# Side-chain swaps in a minibinder against a bAvd-like protein

The target is a bacterial bAvd-like domain-containing protein.

Target sequence: MDIQTKTDIIHQKIYDFLLYIYPLLAKYPKFEKFSLQTATRNAILEMLQEVIKWDKTATKSHLYTVDTALQESKELLRLAHDLEYSAMNARHYGESCRKLKEIGVMLGEMIEEVKTRK

Starting binder: SNAMIDKVEARMKARVSRRVSDPKLAATLNRILSLLVILYKRAVARGTAEISMLQFKQILALHVKGNAGKQTKAELEEDEAENEELAREVRADE

Computed backbone of the complex, before any changes:
């Protein structure tokens, strides 16, 4: 599978993850609106923005930024789960982790392919 | 200033130690406070912060209060007095 095909796949998976996570984030306690809710949404939006920049420029720093934003997203979702928010219960957190793992595995393959570029 | 944000963080973490007896919950709260501070500092540095430092302080205090369980009247009064002192310090830092 070539790198352009992988790029198209992770782009779609990130977009689908946004569609999955947005309504869950909206159900967090009201006081989280400007804390965990916004921080988590912004981390996932950064993944989308940076994969688009990677696709348009072929600049590998954007792939590294997608990876950093992915790890930040995982930590923010874990914190909501650890606080026992119903919107991020075991079921939703497990599903979120599965979806992010699918992105992360392919992203890791792409990062390994671009390491040897100048 | 970043020094004032750090002072607010330290005060709220000390409050977690005093008010949250479950060590797993205390550890989770400390991680949340640390991450929110990092993100707020980043937003301030970029000029994109949507809330003031006073509002940020209040958000951190609400995380601790919402997870402290039942508190005595004396504990609530002590924490509110600290909130007021921090608010004065934040205003003076501006």
């Amino acid at each position: 599978m070539d790198i352009q095909t992988k790029t198209d796949i992770i782009h779609q998976k990130i977009y689908d993850f946004l569609l999955y996570i947005y309504p869950l984030l909206a159900k967090y306690p009201k006081f989280e609106k400007f804390s965990l809710q916004t921080a988590t949404r912004n981390a996932i939006l950064e993944m989308l923005q940076e994969v688009i920049k990677w696709d348009k420029t072929a600049t590998k720093s954007h792939l590294y930024t997608v990876d950093t934003a992915l790890q930040e997203s995982k930590e923010l979702l874990r914190l909501a789960h650890d606080l026992e928010y119903s919107a991020m219960n075991a079921r939703h957190y497990g599903e979120s982790c599965r979806k992010l793992k699918e992105i992360g595995v392919m992203l890791g393959e792409m990062i390994e392919e671009v390491k040897t570029r100048k | 200033s970043n020094a004032m944000i750090d002072k607010v963080e330290a005060r709220m973490k000390a409050r977690v130690s005093r008010r949250v007896s479950d060590p797993k919950l205390a550890a989770t709260l400390n991680r949340i406070l640390s991450l929110l501070v990092i993100l707020y500092k980043r937003a301030v540095a970029r000029g994109t912060a949507e809330i003031s430092m006073l509002q940020f302080k209040q958000i951190l205090a609400l995380h601790v209060k919402g997870n402290a369980g039942k508190q005595t009247k004396a504990e609530l009064e002590e924490d509110e007095a600290e909130n007021e002192e921090l608010a004065r310090e934040v205003r003076a830092d501006e």

All structures and binding outcomes here are computed predictions, not measurements.

## Leu25 to Val and Asn67 to Ala

Swapping Leu25 to Val and Asn67 to Ala in the binder greatly weakens predicted binding. Leu25 on helix 2 and Asn67 on helix 3 only graze the target's Leu83, yet the mutant cannot be placed reliably on the target. Such light contacts do not explain the loss. The starting design remains the parent, the best design so far and the base for further swaps.

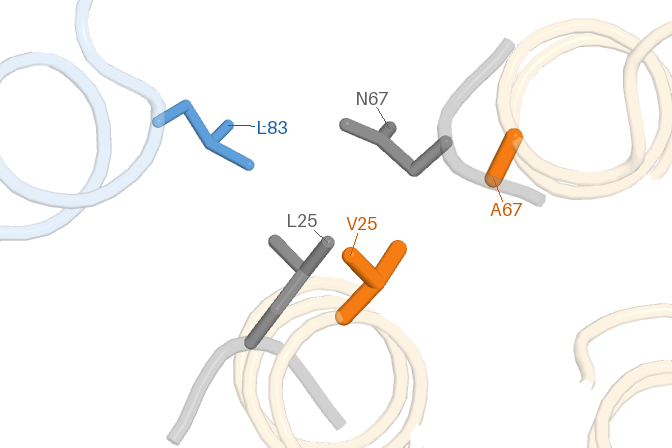
Leu25 to Val and Asn67 to Ala near target Leu83, with old side chains gray, new ones orange and target residues blue. Throughout, dashed lines are the polar contacts of just the one model drawn; the text counts only contacts that most of the models share.

## Thr28 to Asp and Arg42 to Tyr

With Thr28 to Asp and Arg42 to Tyr, the mutant is predicted to be a far weaker binder. On the parent's helix 2, Thr28 rests against target Leu83 and Arg42 forms a salt bridge with target Glu72. The mutant's placement is uncertain, but either a charge beside leucine or the loss of an ion pair could be costly.

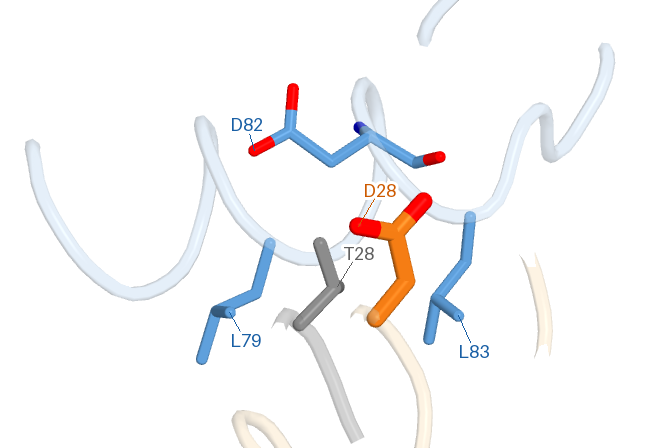
Thr28 to Asp, with target Leu79, Asp82 and Leu83.

## Thr28 to Tyr and Arg31 to Tyr

Changing Thr28 to Tyr and Arg31 to Tyr is likely a major setback. The parent's Arg31 pairs with target Asp82, although it also lies near the positive target Arg78. Tyrosine cannot supply that salt bridge, and two large rings may crowd this part of helix 2. No dependable bound arrangement emerges, and the parent stays.

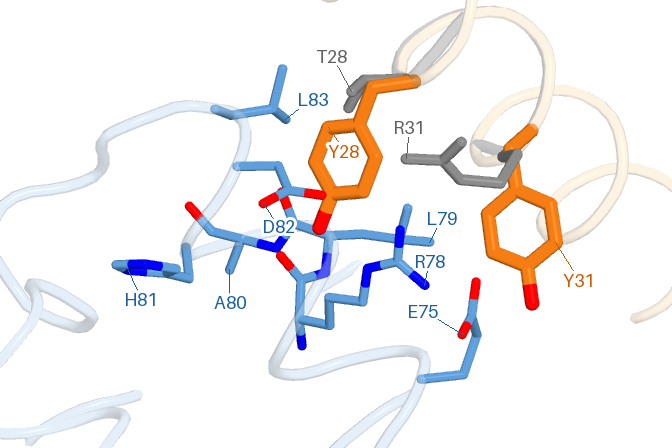
Thr28 to Tyr and Arg31 to Tyr, overlaid on the parent's pose, with target residues including Arg78, Asp82 and Leu83.

## Ile5 to Leu and Lys57 to Met

The computed effect of Ile5 to Leu with Lys57 to Met is strongly favorable. These positions, on helices 1 and 3, make no lasting target contact before or after, so contacts cannot explain the gain. Leucine and methionine both suit helices and may steady the binder's own fold. Both swaps enter the parent.

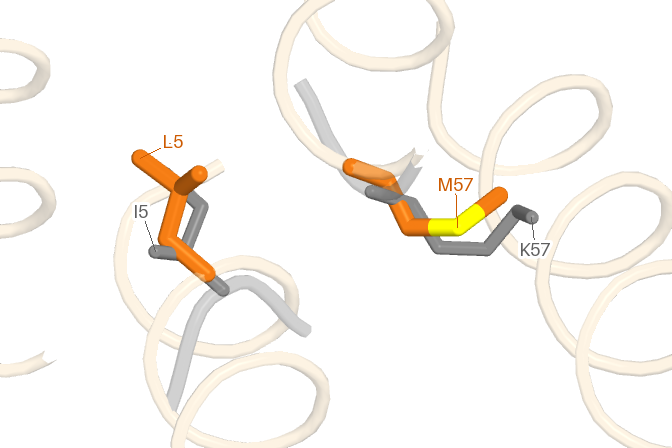
Ile5 to Leu and Lys57 to Met, with no target residue near enough to draw.

## Leu29 to Ala

Swapping Leu29 to Ala sharply weakens modelled binding. This helix 2 leucine only brushes target Leu83, but without it the binder finds no convincing position. Its bulk may support the helix packing behind the interface, a job alanine is too small for. Leu29 stays.

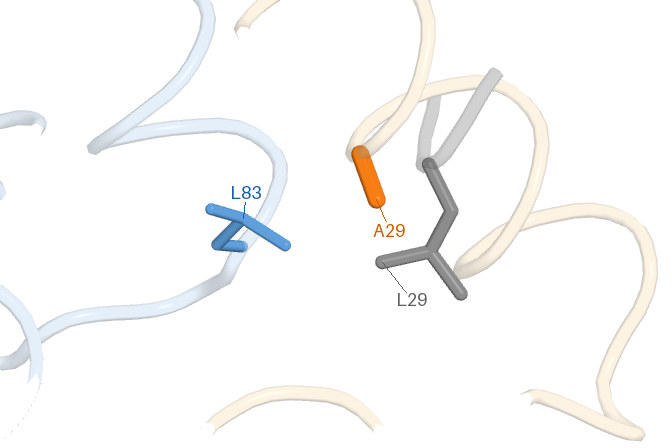
Leu29 to Ala beside target Leu83.

## Ile32 to Ala and Asn67 to Asp

The mutant carrying Ile32 to Ala and Asn67 to Asp is predicted to be a stronger binder. On helix 2, Ile32 meets target Leu79 and Leu83, whereas alanine keeps only Leu79. Position 67 loses its faint touch on target Leu83, and binder Arg31 regains its salt bridge to target Asp82. A smaller residue at 32 may let the helix settle better, though this pair cannot assign credit. Both swaps carry forward.

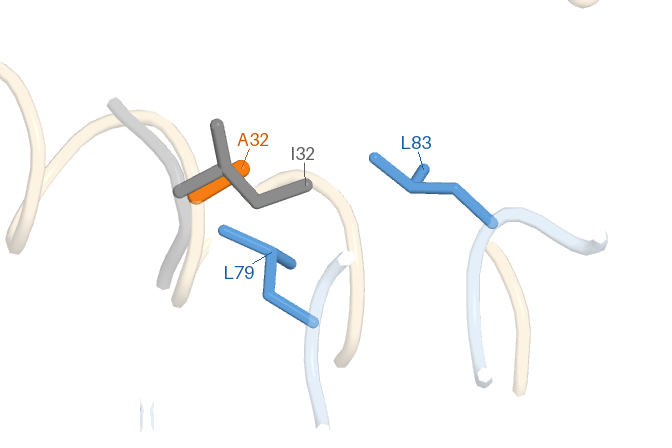
Ile32 to Ala, with target Leu79 and Leu83.

## Arg31 to Ala and Arg46 to Leu

Changing Arg31 to Ala and Arg46 to Leu is likely a setback. Ala31 gives up the bridge to target Asp82 and scarcely reaches target Leu79. Farther along helix 2, Leu46 loses arginine's glancing contact with target Glu46. Attraction to these acids may outweigh any relief from repulsion by target Arg78. Both arginines stay.

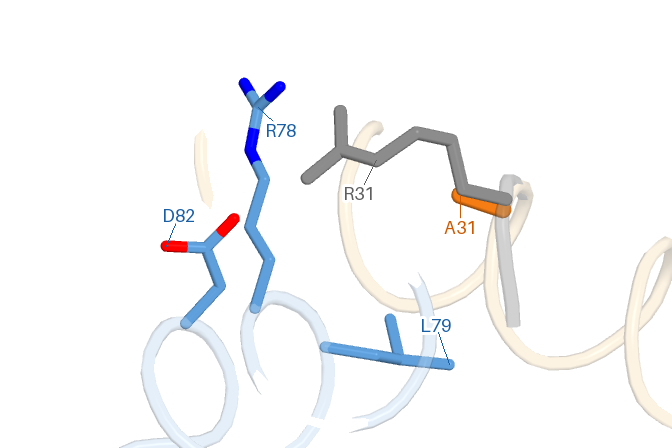
Arg31 to Ala, with target Arg78, Leu79 and Asp82.

## Ile59 to Ala

The effect of Ile59 to Ala on predicted binding is favorable. On helix 3, isoleucine skims target Phe31 and Ser35, while alanine sits against target Phe34. The smaller side chain seems to let the binder reseat: its Leu29 now rests on target Leu83, and its Arg42 and Glu50 gain salt bridges to target Glu46 and Arg41, respectively. Binder Leu62 and His63 lose their packing against target Phe31. This mutant becomes the parent.

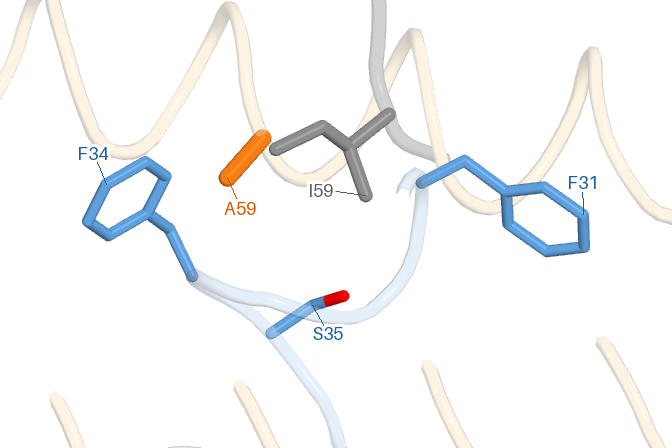
Ile59 to Ala, with target Phe31, Phe34 and Ser35.

## Ala32 to Ile and Ala59 to Gly

Swapping Ala32 to Ile and Ala59 to Gly greatly weakens computed binding. Ile32 reaches target Leu83 again, while binder Leu29 loses its hold there. Gly59 lets go of target Phe34, and binder Leu62 and His63 replace Asp67 against target Phe31. Renewed bulk at 32 or a helix loosened by glycine could be responsible. Both alanines stay.

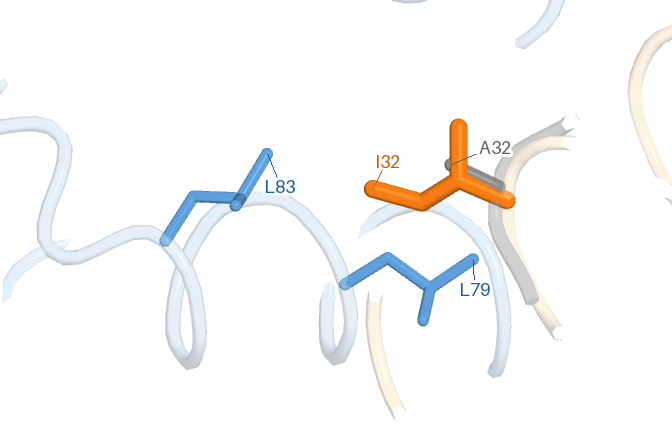
Ala32 to Ile, with target Leu79 and Leu83.

## Arg31 to Pro

With Arg31 to Pro, the mutant is expected to be a much weaker binder. Proline loses the bridge to target Asp82 and only grazes target Glu75. Lacking a backbone amide hydrogen, it probably also distorts helix 2: binder Thr28 moves from target Leu83 to Arg78, and binder Leu29 and Leu36 lose their packing on target Leu83 and Ser35. The swap is dropped.

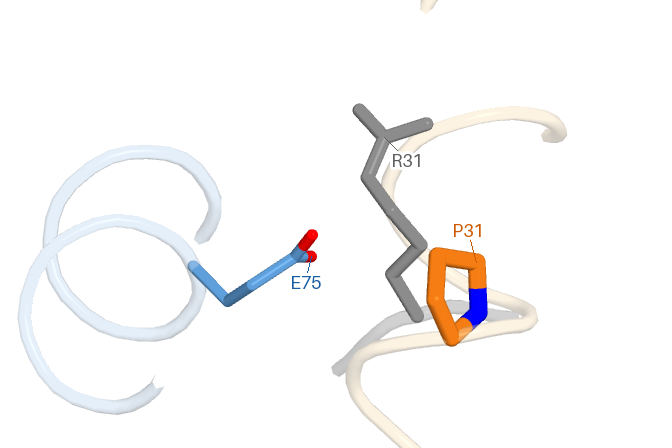
Arg31 to Pro near target Glu75, with the parent overlaid on the mutant's pose.

## Leu62 to Trp

Leu62 to Trp is likely a wash. The helix 3 leucine lightly touches target Phe31, and tryptophan adds only an equally faint contact with target Phe34. Binder Leu29 and Asp67 meanwhile lose packing against target Leu83 and Tyr85. The larger ring apparently finds no snug site, and leucine stays.

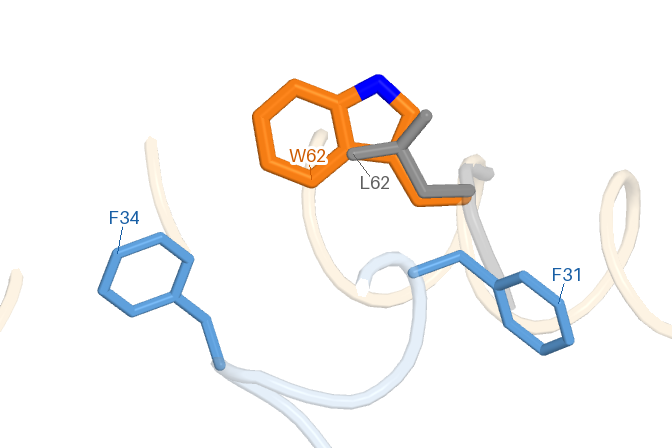
Leu62 to Trp, with target Phe31 and Phe34.

## Asp67 to Asn

The modelled effect of Asp67 to Asn is favorable. Aspartate lies against target Phe31 and Tyr85 and hydrogen bonds to the latter, but its charge sits near target Glu32. Neutral asparagine keeps the Phe31 contact and the hydrogen bond, presumably without the repulsion. This return to the starting residue enters the parent, and suggests that Ala32 drove the earlier paired gain.

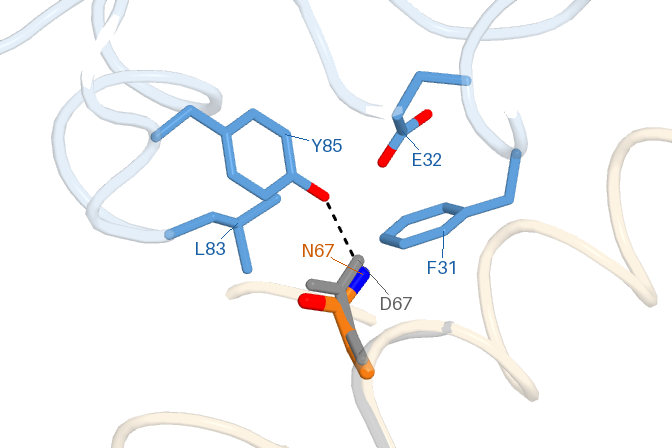
Asp67 to Asn, with target Phe31, Glu32, Leu83 and Tyr85.

## Leu35 to Val and Ile38 to Arg

Swapping Leu35 to Val and Ile38 to Arg leaves predicted binding about as it is. On helix 2, valine keeps leucine's contacts with target Glu75 and Leu76 and adds Leu79. Arg38 bridges to target Glu72 and Glu75, where isoleucine has no stable partner. The cost of stripping water from these charges may cancel their attraction. Neither swap is kept.

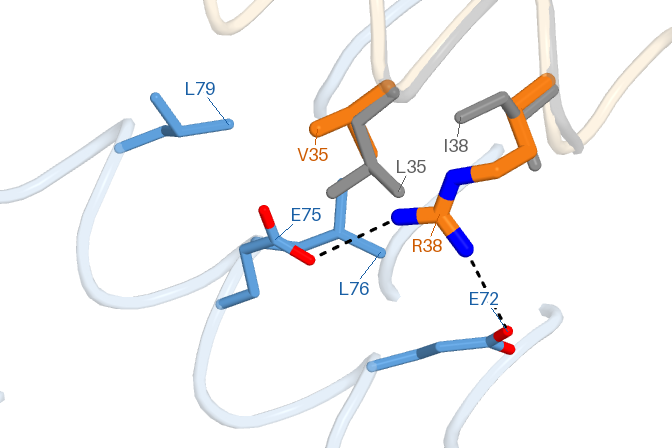
Leu35 to Val and Ile38 to Arg, with target Glu72, Glu75, Leu76 and Leu79.

## Thr28 to Val and Arg42 to Lys

The mutant with Thr28 to Val and Arg42 to Lys is predicted to bind about as well as the parent. Valine, shaped like threonine, holds target Leu83 and adds Asp82, while lysine preserves the bridges to target Glu46 and Glu72. Conserving size at 28 and charge at 42 appears sufficient. The parent is unchanged.

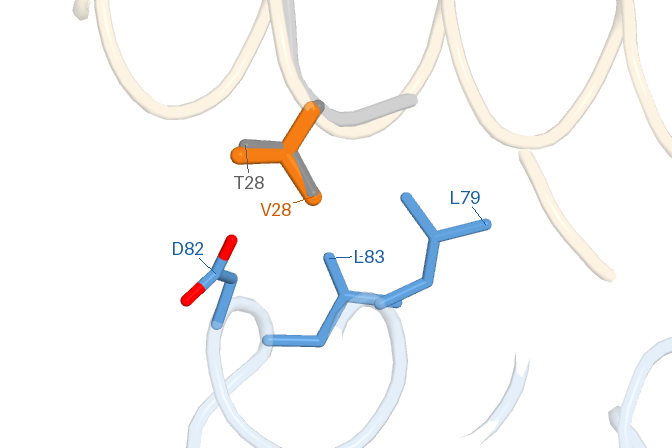
Thr28 to Val, with target Leu79, Asp82 and Leu83.

## Ile51 to Phe

Ile51 to Phe likely makes little difference. This loop residue leans on target Phe34 in either form, and the ring also reaches target Thr38. Elsewhere, binder Arg31 moves clear of target Arg78, but binder Leu36 loses contact with the target's own Leu36. These changes may offset one another, and isoleucine stays.

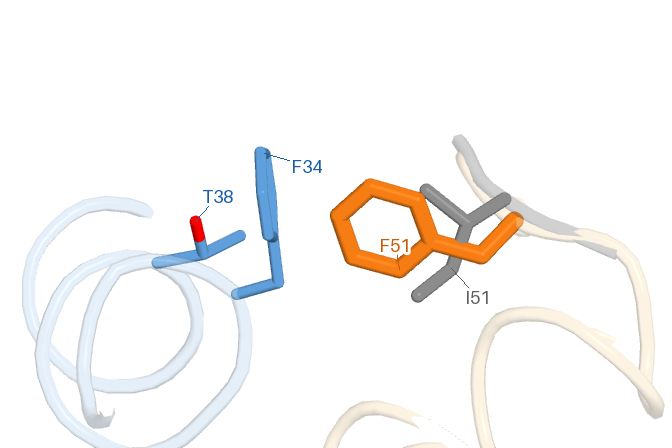
Ile51 to Phe, with target Phe34 and Thr38.

## Glu50 to Leu and His63 to Tyr

The predicted effect of Glu50 to Leu with His63 to Tyr is severely detrimental. In the loop, leucine forfeits a salt bridge to target Arg41 and a hydrogen bond to target Asn42. On helix 3, tyrosine still touches target Glu32 and reaches Leu83, but loses histidine's hydrogen bond to Glu32. The missing polar pairings plausibly explain the drop, though neither swap is isolated. Both are discarded.

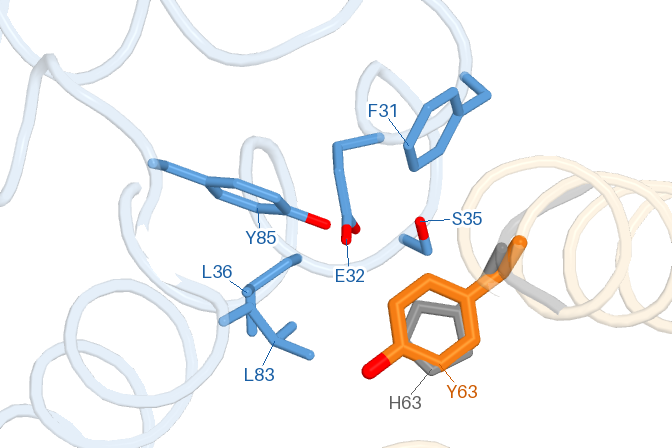
His63 to Tyr, with target residues including Phe31, Glu32 and Leu83.

## Ile51 to Ser

Swapping Ile51 to Ser leaves computed binding essentially unchanged. Serine loses the contact with target Phe34, and binder Leu36 again parts from target Leu36. Since both a large ring and a small polar group are tolerated, this loop position probably contributes little. The parent stands.

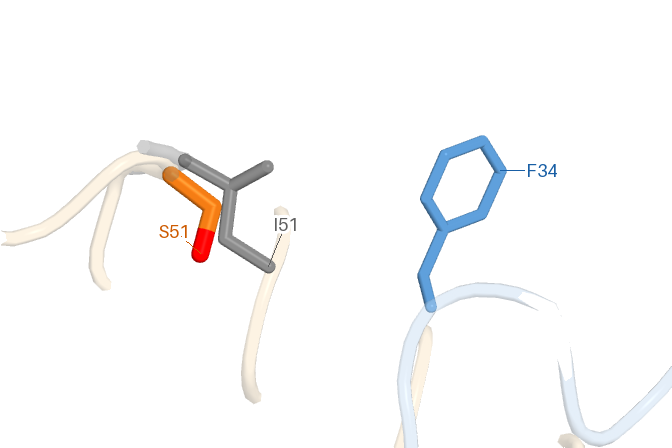
Ile51 to Ser beside target Phe34.

## The resulting design and what the target favors

The best design overall carries Ile5 to Leu, Ile32 to Ala, Lys57 to Met and Ile59 to Ala, and is predicted to bind far better than the start.

Final binder: SNAMLDKVEARMKARVSRRVSDPKLAATLNRALSLLVILYKRAVARGTAEISMLQFMQALALHVKGNAGKQTKAELEEDEAENEELAREVRADE

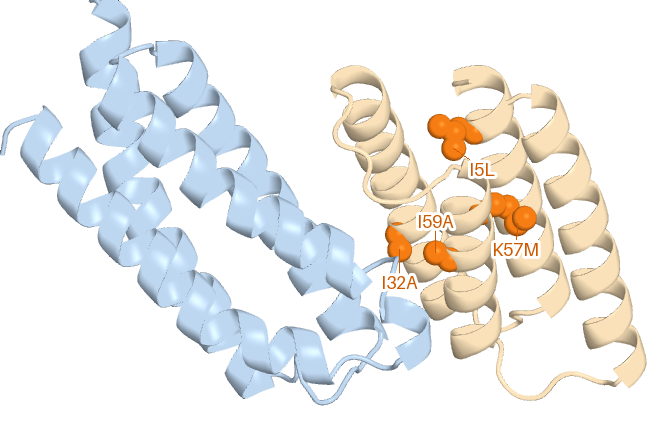
The final complex, with the target pale blue, the binder pale orange and side chains that differ from the start as orange spheres.

The predictions favor a closely fitting helix 2 along the target's Leu76, Leu79 and Leu83. On the binder, that means a compact residue at 28, leucine at 29, probably alanine at 32 and an aliphatic side chain at 35, with Leu36 and Leu39 extending the contact. On helix 3, they favor alanine at 59 against target Phe34 and a neutral hydrogen-bonding residue at 67 for target Tyr85.

Around these contacts, they favor complementary polar groups. Binder Arg31 pairs with a target acid (Glu75 in the final model, Asp82 earlier), and a positive residue at 42 serves target Glu46 and Glu72. Binder Glu50 meets target Arg41 and Asn42, and binder His63 bonds to target Glu32. Away from the interface, Leu5 and Met57 are favored together.

The predictions argue against proline at 31, trimming Leu29 and negative charge at 67. Less certainly, because those swaps come in pairs, they disfavor glycine at 59, a charged or bulky residue at 28 and removal of the polar partners. Extra bulk at 51 or 62 brings no predicted benefit.